# Nanobody designs against ribosomal protein uL10

The target was large ribosomal subunit protein uL10 from Candidatus Nardonella dryophthoridicola.

Target sequence: MKKNLNKKKIVLKNNVIINNSISISFFKLDNIKSNQINYLRKISKKKSIKIIICKNKLLDIIFKRNNIPLFNIKNNNIILCHEENPSISLNIFKEFSKYNNINYKDYLNFIYFDKKIYKTDEEIEYISNISDIKSLLIKFCIMLKNISIIKLYNTLKLLKKNKKNDNK

Starting nanobody, numbered sequentially along the chain: QVQLVESGGGLVQAGGSLRLSCAASGSVSSIAEVGWYRQAPGKERELVAAISMTSPETYYADSVKGRFTISRDNAKNTVYLQMNSLKPEDTAVYYCAAPLEGTLSAYWGQGTQVTVSS

A model of the two together, with the target as the first chain:
């Protein structure tokens, strides 16, 4: 009972985080030490990146709820989420990888963005180069698919707010 | 197709209490969870509390555990955040957000200012 309640709380928290993110970036956690994870959390916090580490069974529940394809995943995994731009999470993991003398491509599983899976080198290069302004435009287009007139107005206000932050 | 409106913010003395409301309208049957976020000036937005709209599960950030209580009234399609024992570091704009299952997107309210004075 108590153990089952904790699993439900983890699913609730992480489902809310994932659904407030424009993208998720999925990496293998294997052979990454606890002090390296602490470093990753430190640099991720500075860039407003949310980190999810949980058991694969809980990730399966969350991904199925969000219609994200699961690949049969045997390893422990780490997910980086960002509200505004998928390139920020990828570039932080590249920085982490350089600091630890590892190749990020050996750890990258996929990036999920705009209902697409990005895995190949060409696709990852595209994600890596997305500017904040381009990401805001893409977010606007995603919102238009499911928007009444009232929601279009609210989306335009959100874009104005994000534009102010970019000018900083 | 969902609109969220926050209310209940304001100025309060340290140690005081406020109750925030997040009223949902439109296609509210698609809302499975609601989260409360806050953003202080110069800081990043953080998740403070979340509630399932279909089950009793709640979540609280460590910084607010024991002081804040999230609740819901499904008849009014409203989620509440009761904030007790308020501290100056709780000063922020508070937002509610409702993730849409299966879409990787969310509805956001406009935010309500909470200011806690010494």

All structures and reported effects came from computer predictions of the interface, not from measurement.

## Binder position 50 and the CDR3 loop

The first design combined A50V+G102D, in CDR2 and CDR3 of the binder. The starting nanobody had no reliable placement on the target, so neither original residue had assignable contacts. Computed against the start, the pair was negative for binding. The variant could not be placed reliably either, which left the decline unexplained.

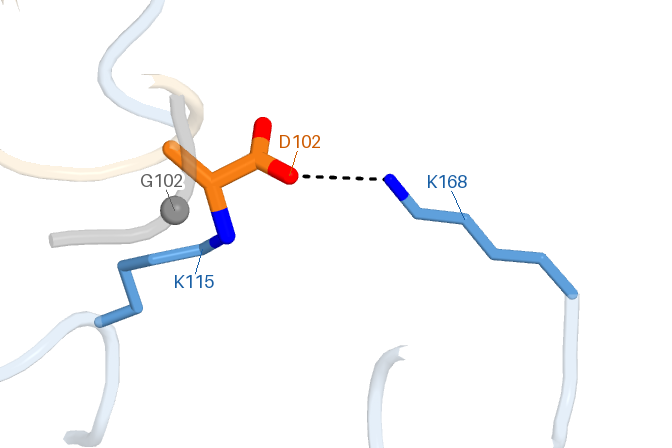
G102D near target K115 and K168, with the old binder laid onto the new pose, the old side chain gray, the new one orange and target residues blue. These views use one predicted model apiece and draw its polar contacts as dashes; a bond that most other predictions lack is treated as absent in the text.

L100H+L104R replaced two CDR3 leucines whose contacts were likewise unknown. In predicted binding, this variant was impaired. No dependable pose emerged; the loss of hydrophobic surface may have mattered, but neither change was tested alone.

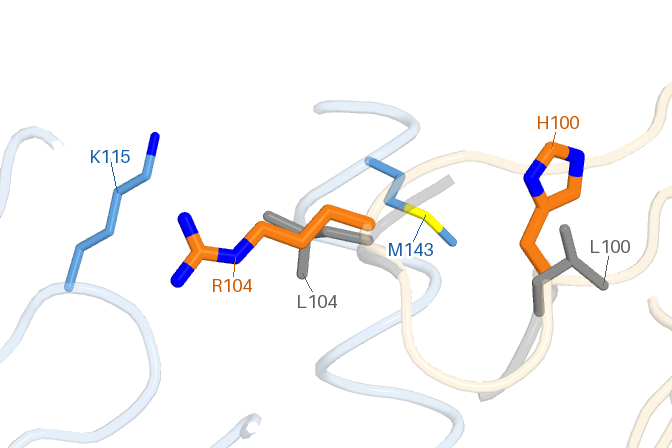
L100H+L104R near target K115 and M143, with the old binder laid onto the new pose.

A50W+Y107D added an aromatic ring to CDR2 and exchanged one in CDR3 for an acid, again at positions without known partners. Relative to the start, modelled binding was weaker. The placement remained too uncertain to suggest a cause.

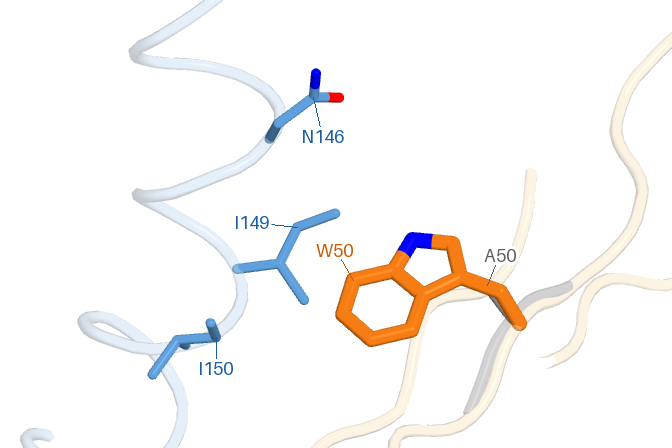
A50W near target N146, I149 and I150, with the old binder laid onto the new pose.

A50F altered the same alanine on its own. This change decreased the binder's predicted affinity, and the pose stayed unresolved. Every design with a larger residue at position 50 had thus lost ground, consistent with a preference for a small one, although only this design isolated the position.

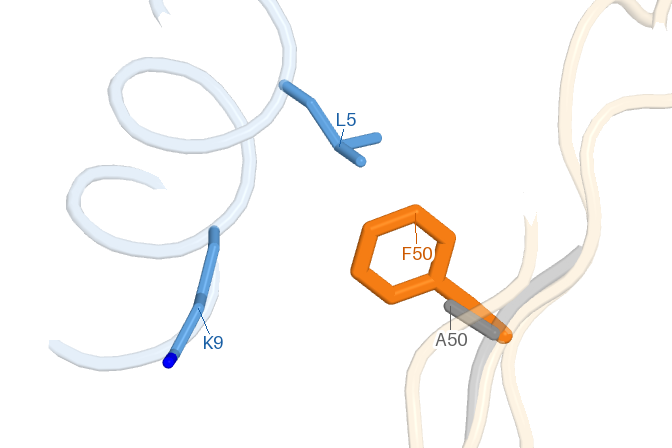
A50F near target L5 and K9, with the old binder laid onto the new pose.

E101Q+L104S removed a charge and a hydrophobic side chain from CDR3, neither with established contacts. When the pair was introduced, computed binding was weakened. There was no trustworthy interface to interpret, and the starting nanobody remained the best design so far.

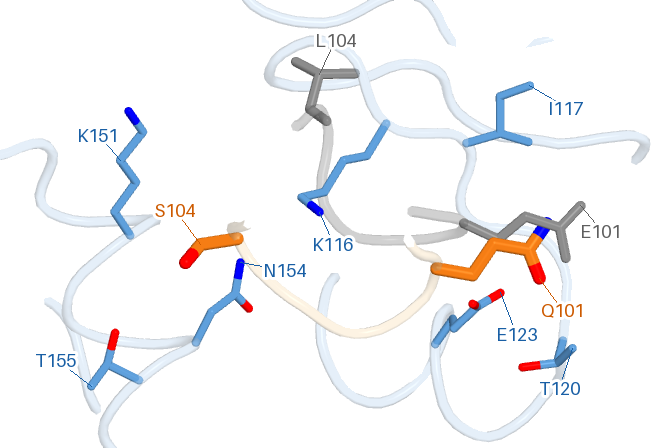
E101Q+L104S near target K116, E123 and K151, with the old binder laid onto the new pose.

S105G removed the side chain of a CDR3 serine that also had no assignable partner. Introducing it produced a large improvement in predicted binding. The binder now adopted a well-defined pose, with the G105 backbone hydrogen-bonded to the backbones of target N19 and S21. Glycine probably allowed a close approach, or a backbone conformation, that a side chain would hinder. S105G was carried forward.

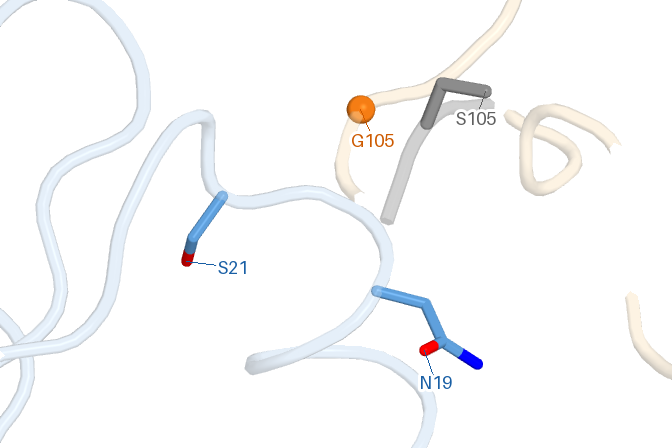
S105G with target N19 and S21.

## Binder position 35 and the CDR3 side chains

G35Y placed a large ring in CDR1, where glycine had only grazed target V16. Against the best design so far, the computed outcome was strongly negative for binding. The defined pose was lost, possibly because tyrosine could not fit between the nanobody and the target helix.

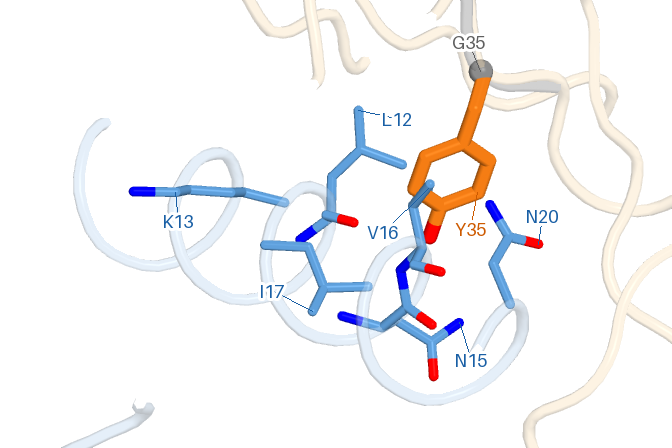
G35Y laid onto the earlier design's pose, near target L12, V16 and N20.

P99R+G102Y+G105D altered CDR3, where P99 had packed against target N19, G102 had brushed target K115, and G105 had bonded to the target backbone. Predicted binding was severely impaired, and the binder could no longer be placed with confidence. Restoring a side chain at position 105 was a plausible cause, but the other changes could also have contributed.

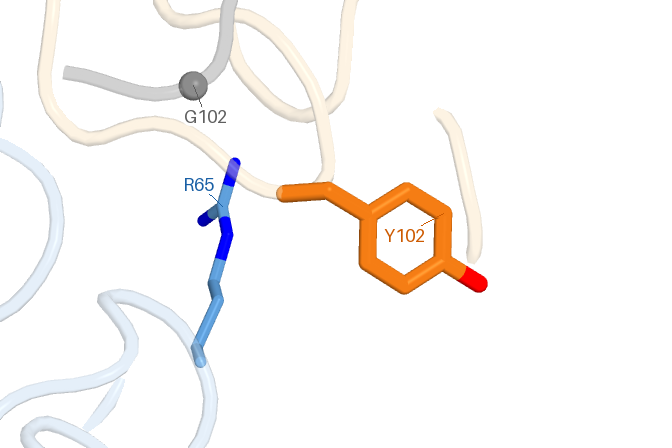
G102Y laid onto the earlier design's pose, near target R65.

L104W enlarged a leucine that had nestled against target I18, S23, N66 and Y112. Compared with the best design so far, modelled binding was far weaker. No reliable pose remained, suggesting that this partly hydrophobic patch accommodated leucine but not a broad, rigid indole ring.

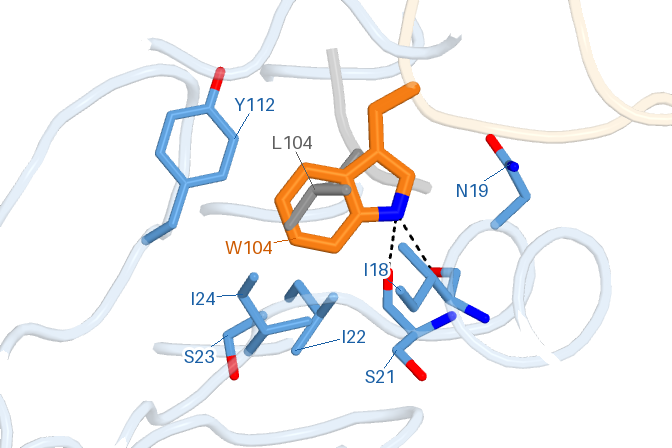
L104W with target I18, S23, I24 and Y112.

L104Y+G105L replaced that same packed leucine together with the glycine bonded to target N19 and S21. The changes sharply decreased the binder's expected affinity and left its placement uncertain. Either an oversized ring at position 104 or a side chain at position 105 could have pushed the loop away from the target.

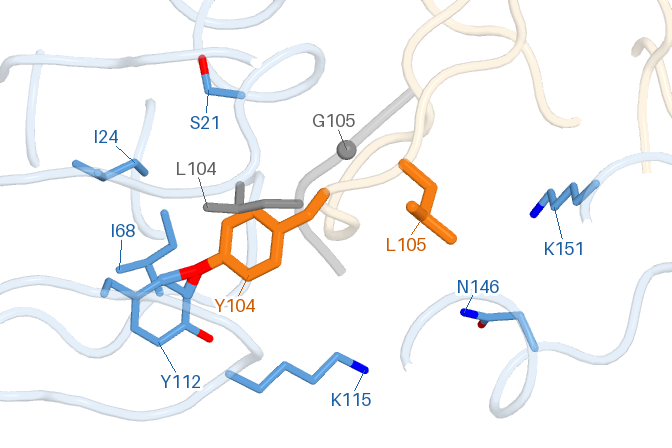
L104Y+G105L with target S21, I24, Y112 and K115.

## CDR2 and the target helix

T58D introduced an acid at a position whose backbone had hydrogen-bonded to target K9. When it was added to the best design so far, predicted binding was left essentially unchanged. D58 kept the backbone bond and formed a salt bridge with the same lysine, but binder E33 lost its salt bridge with target R65. The gain and loss may have cancelled, and the change was not retained.

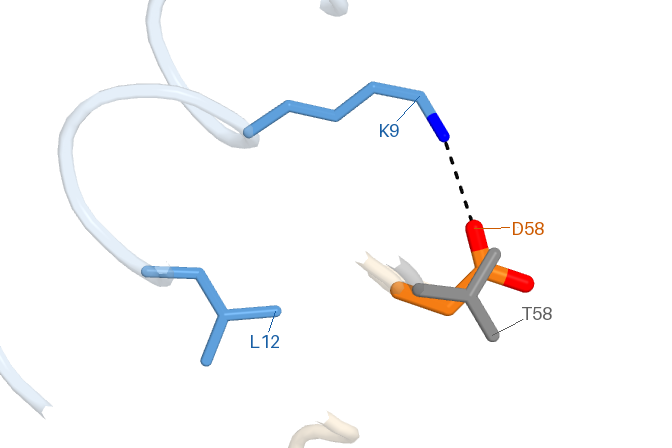
T58D with target K9 and L12.

S52N+Y59Q replaced a serine that had lightly touched target L12 and a tyrosine that had rested against target L12 and K13. The result was a steep decline in computed binding, with no dependable pose. Glutamine may have been a poor substitute for a ring lying on leucine and the aliphatic part of lysine, although the effect of S52N could not be separated.

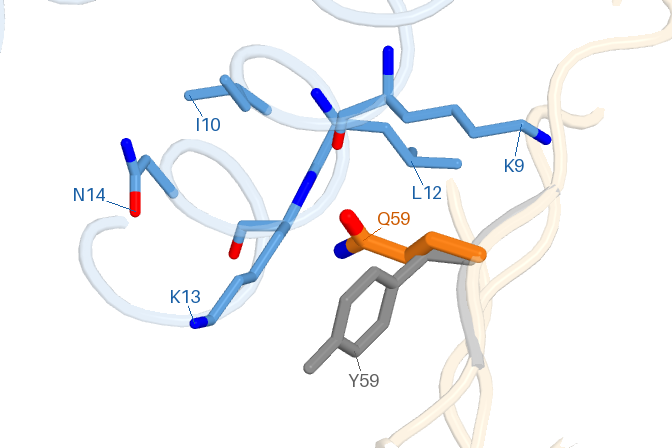
Y59Q laid onto the earlier design's pose, near target K9, L12 and K13.

## The flanks of CDR3

P99T+A106G changed the proline packed against target N19 and an alanine in marginal contact with target N19 and N20. Computed against the best design so far, the pair was positive for binding. T99 packed against target V16 and N19 and hydrogen-bonded to target R65, while G106 kept the same light contacts.

Elsewhere, binder L47 gained packing against target K13 and I17, and binder G102 formed a backbone-to-backbone hydrogen bond with target R65. Binder E33 lost a hydrogen bond to target N19, and binder T103 no longer packed against target K115. The loop appeared to have settled more favorably, though neither change could be credited alone. Both were carried forward with S105G.

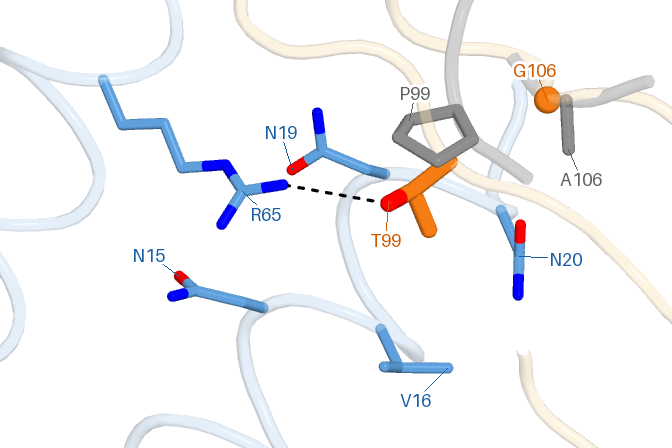
P99T+A106G with target V16, N19, N20 and R65.

T99N exchanged the threonine contacting target V16, N19 and R65 for another small polar residue. In modelled binding, the variant was greatly impaired. N99 retained only the packing against target N19. Binder Y37 also lost its packing against target N20, as did binder L47 against target K13 and I17.

A new salt bridge from binder E44 to target K50 and packing of binder E101 against target R65 did not compensate. Threonine probably suited this site because it offered both a methyl group for the valine and a hydroxyl for the arginine. T99 was kept.

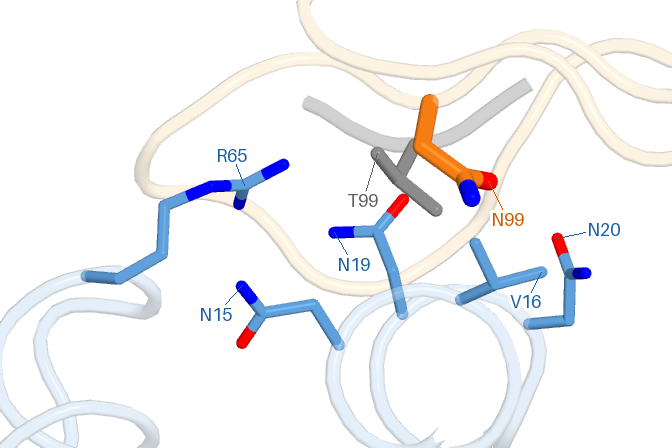
T99N with target V16, N19, N20 and R65.

## The interface rim and the CDR3 backbone

V34M+S55D+E57G spanned CDR1 and CDR2. V34 and S55 had made no consistent target contact, whereas E57 had packed against target K8. Relative to the best design so far, predicted binding was stronger. M34 and D55 also lacked steady contacts, and G57 only skimmed target L12. Binder R45 gained a salt bridge with target E83, while binder T58 lost its backbone bond to target K9. The contacts at the changed positions did not explain the gain, which may have been indirect. All three changes were carried forward.

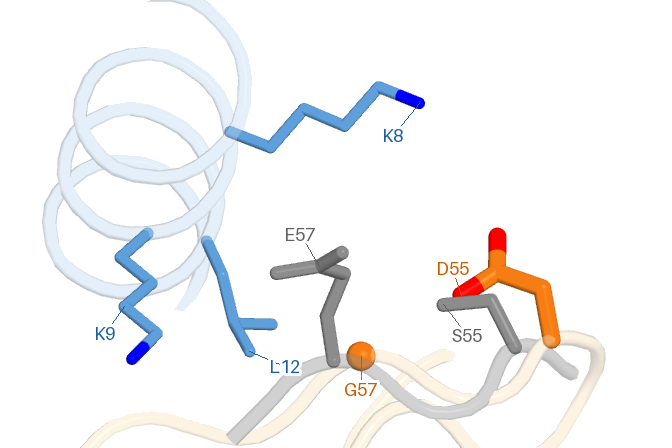
S55D+E57G with target K8, K9 and L12.

G105L, now made alone, replaced the glycine paired with the backbones of target N19 and S21. The change greatly decreased predicted affinity, and the binder lost its defined placement. Together with the serine and aspartate designs, this supported the inference that position 105 had little tolerance for a side chain, whether polar or hydrophobic.

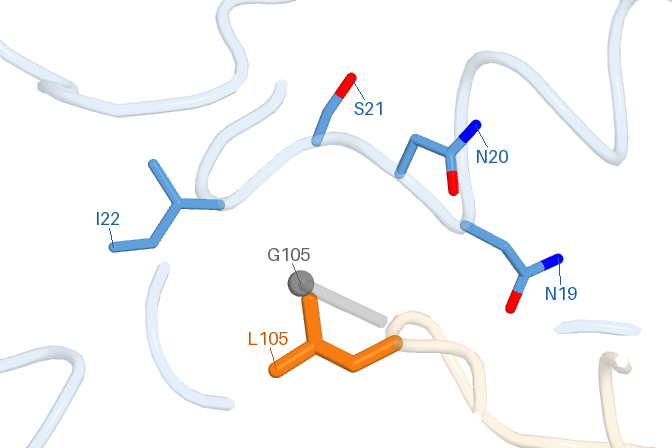
G105L with target N19, N20, S21 and I22.

S52I+T58L+G106Q enlarged residues in CDR2 and CDR3. S52 had grazed target L12, T58 had lightly touched target K9 and L12, and G106 had by then formed a backbone-to-backbone hydrogen bond with target N19. Introducing the changes brought a large decline in expected binding, and no reliable pose was found. Glutamine may have disturbed the close backbone pairing, but crowding in CDR2 was also possible.

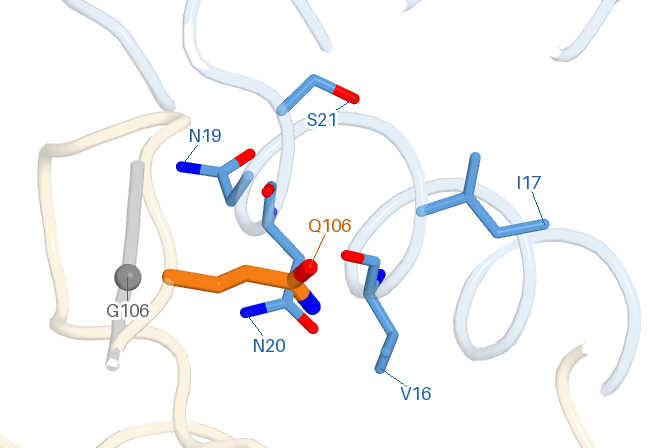
G106Q laid onto the earlier design's pose, near target N19, N20 and S21.

## The interface as a whole

The best design overall carried V34M+S55D+E57G+P99T+S105G+A106G. It was predicted to bind far better than the starting nanobody, through a confidently modelled interface.

Final sequence: QVQLVESGGGLVQAGGSLRLSCAASGSVSSIAEMGWYRQAPGKERELVAAISMTDPGTYYADSVKGRFTISRDNAKNTVYLQMNSLKPEDTAVYYCAATLEGTLGGYWGQGTQVTVSS

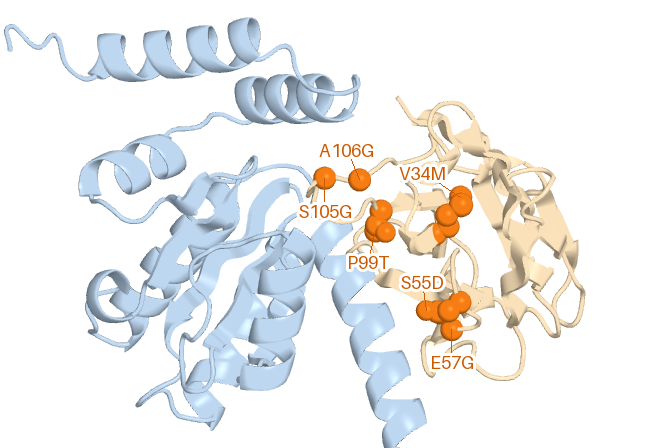
The whole final complex, with the target pale blue, the binder pale orange and side chains that differ from the start shown as orange spheres.

The predictions favored a CDR3 whose backbone lay close against the target. Binder L100, G102, T103, G105 and G106 together made backbone hydrogen bonds to target N19, S21 and R65, and binder A98 did so to target N20. Glycine at position 105 was the clearest preference. Threonine was favored at position 99, where it combined packing with hydrogen bonding, and leucine at position 104, where it lay against target I18, N19, I22, S23 and Y112. Glycine at position 106, like M34, D55 and G57, was supported only in combination.

Around this loop, binder Y37, L47 and Y59 supplied aromatic and aliphatic packing along the target helix from L12 to N20. Salt bridges joined binder E33 to target R65 and binder R45 to target E83, although adding one at binder position 58 brought no predicted benefit.

The predictions argued against any side chain at binder position 105, aromatic rings at positions 35 and 104, and asparagine at position 99. More tentatively, they disfavored enlarging position 50 or removing the ring at position 59. Overall, they favored a compact, glycine-rich loop that could reach the target's backbone, supported by well-fitted packing along its helix.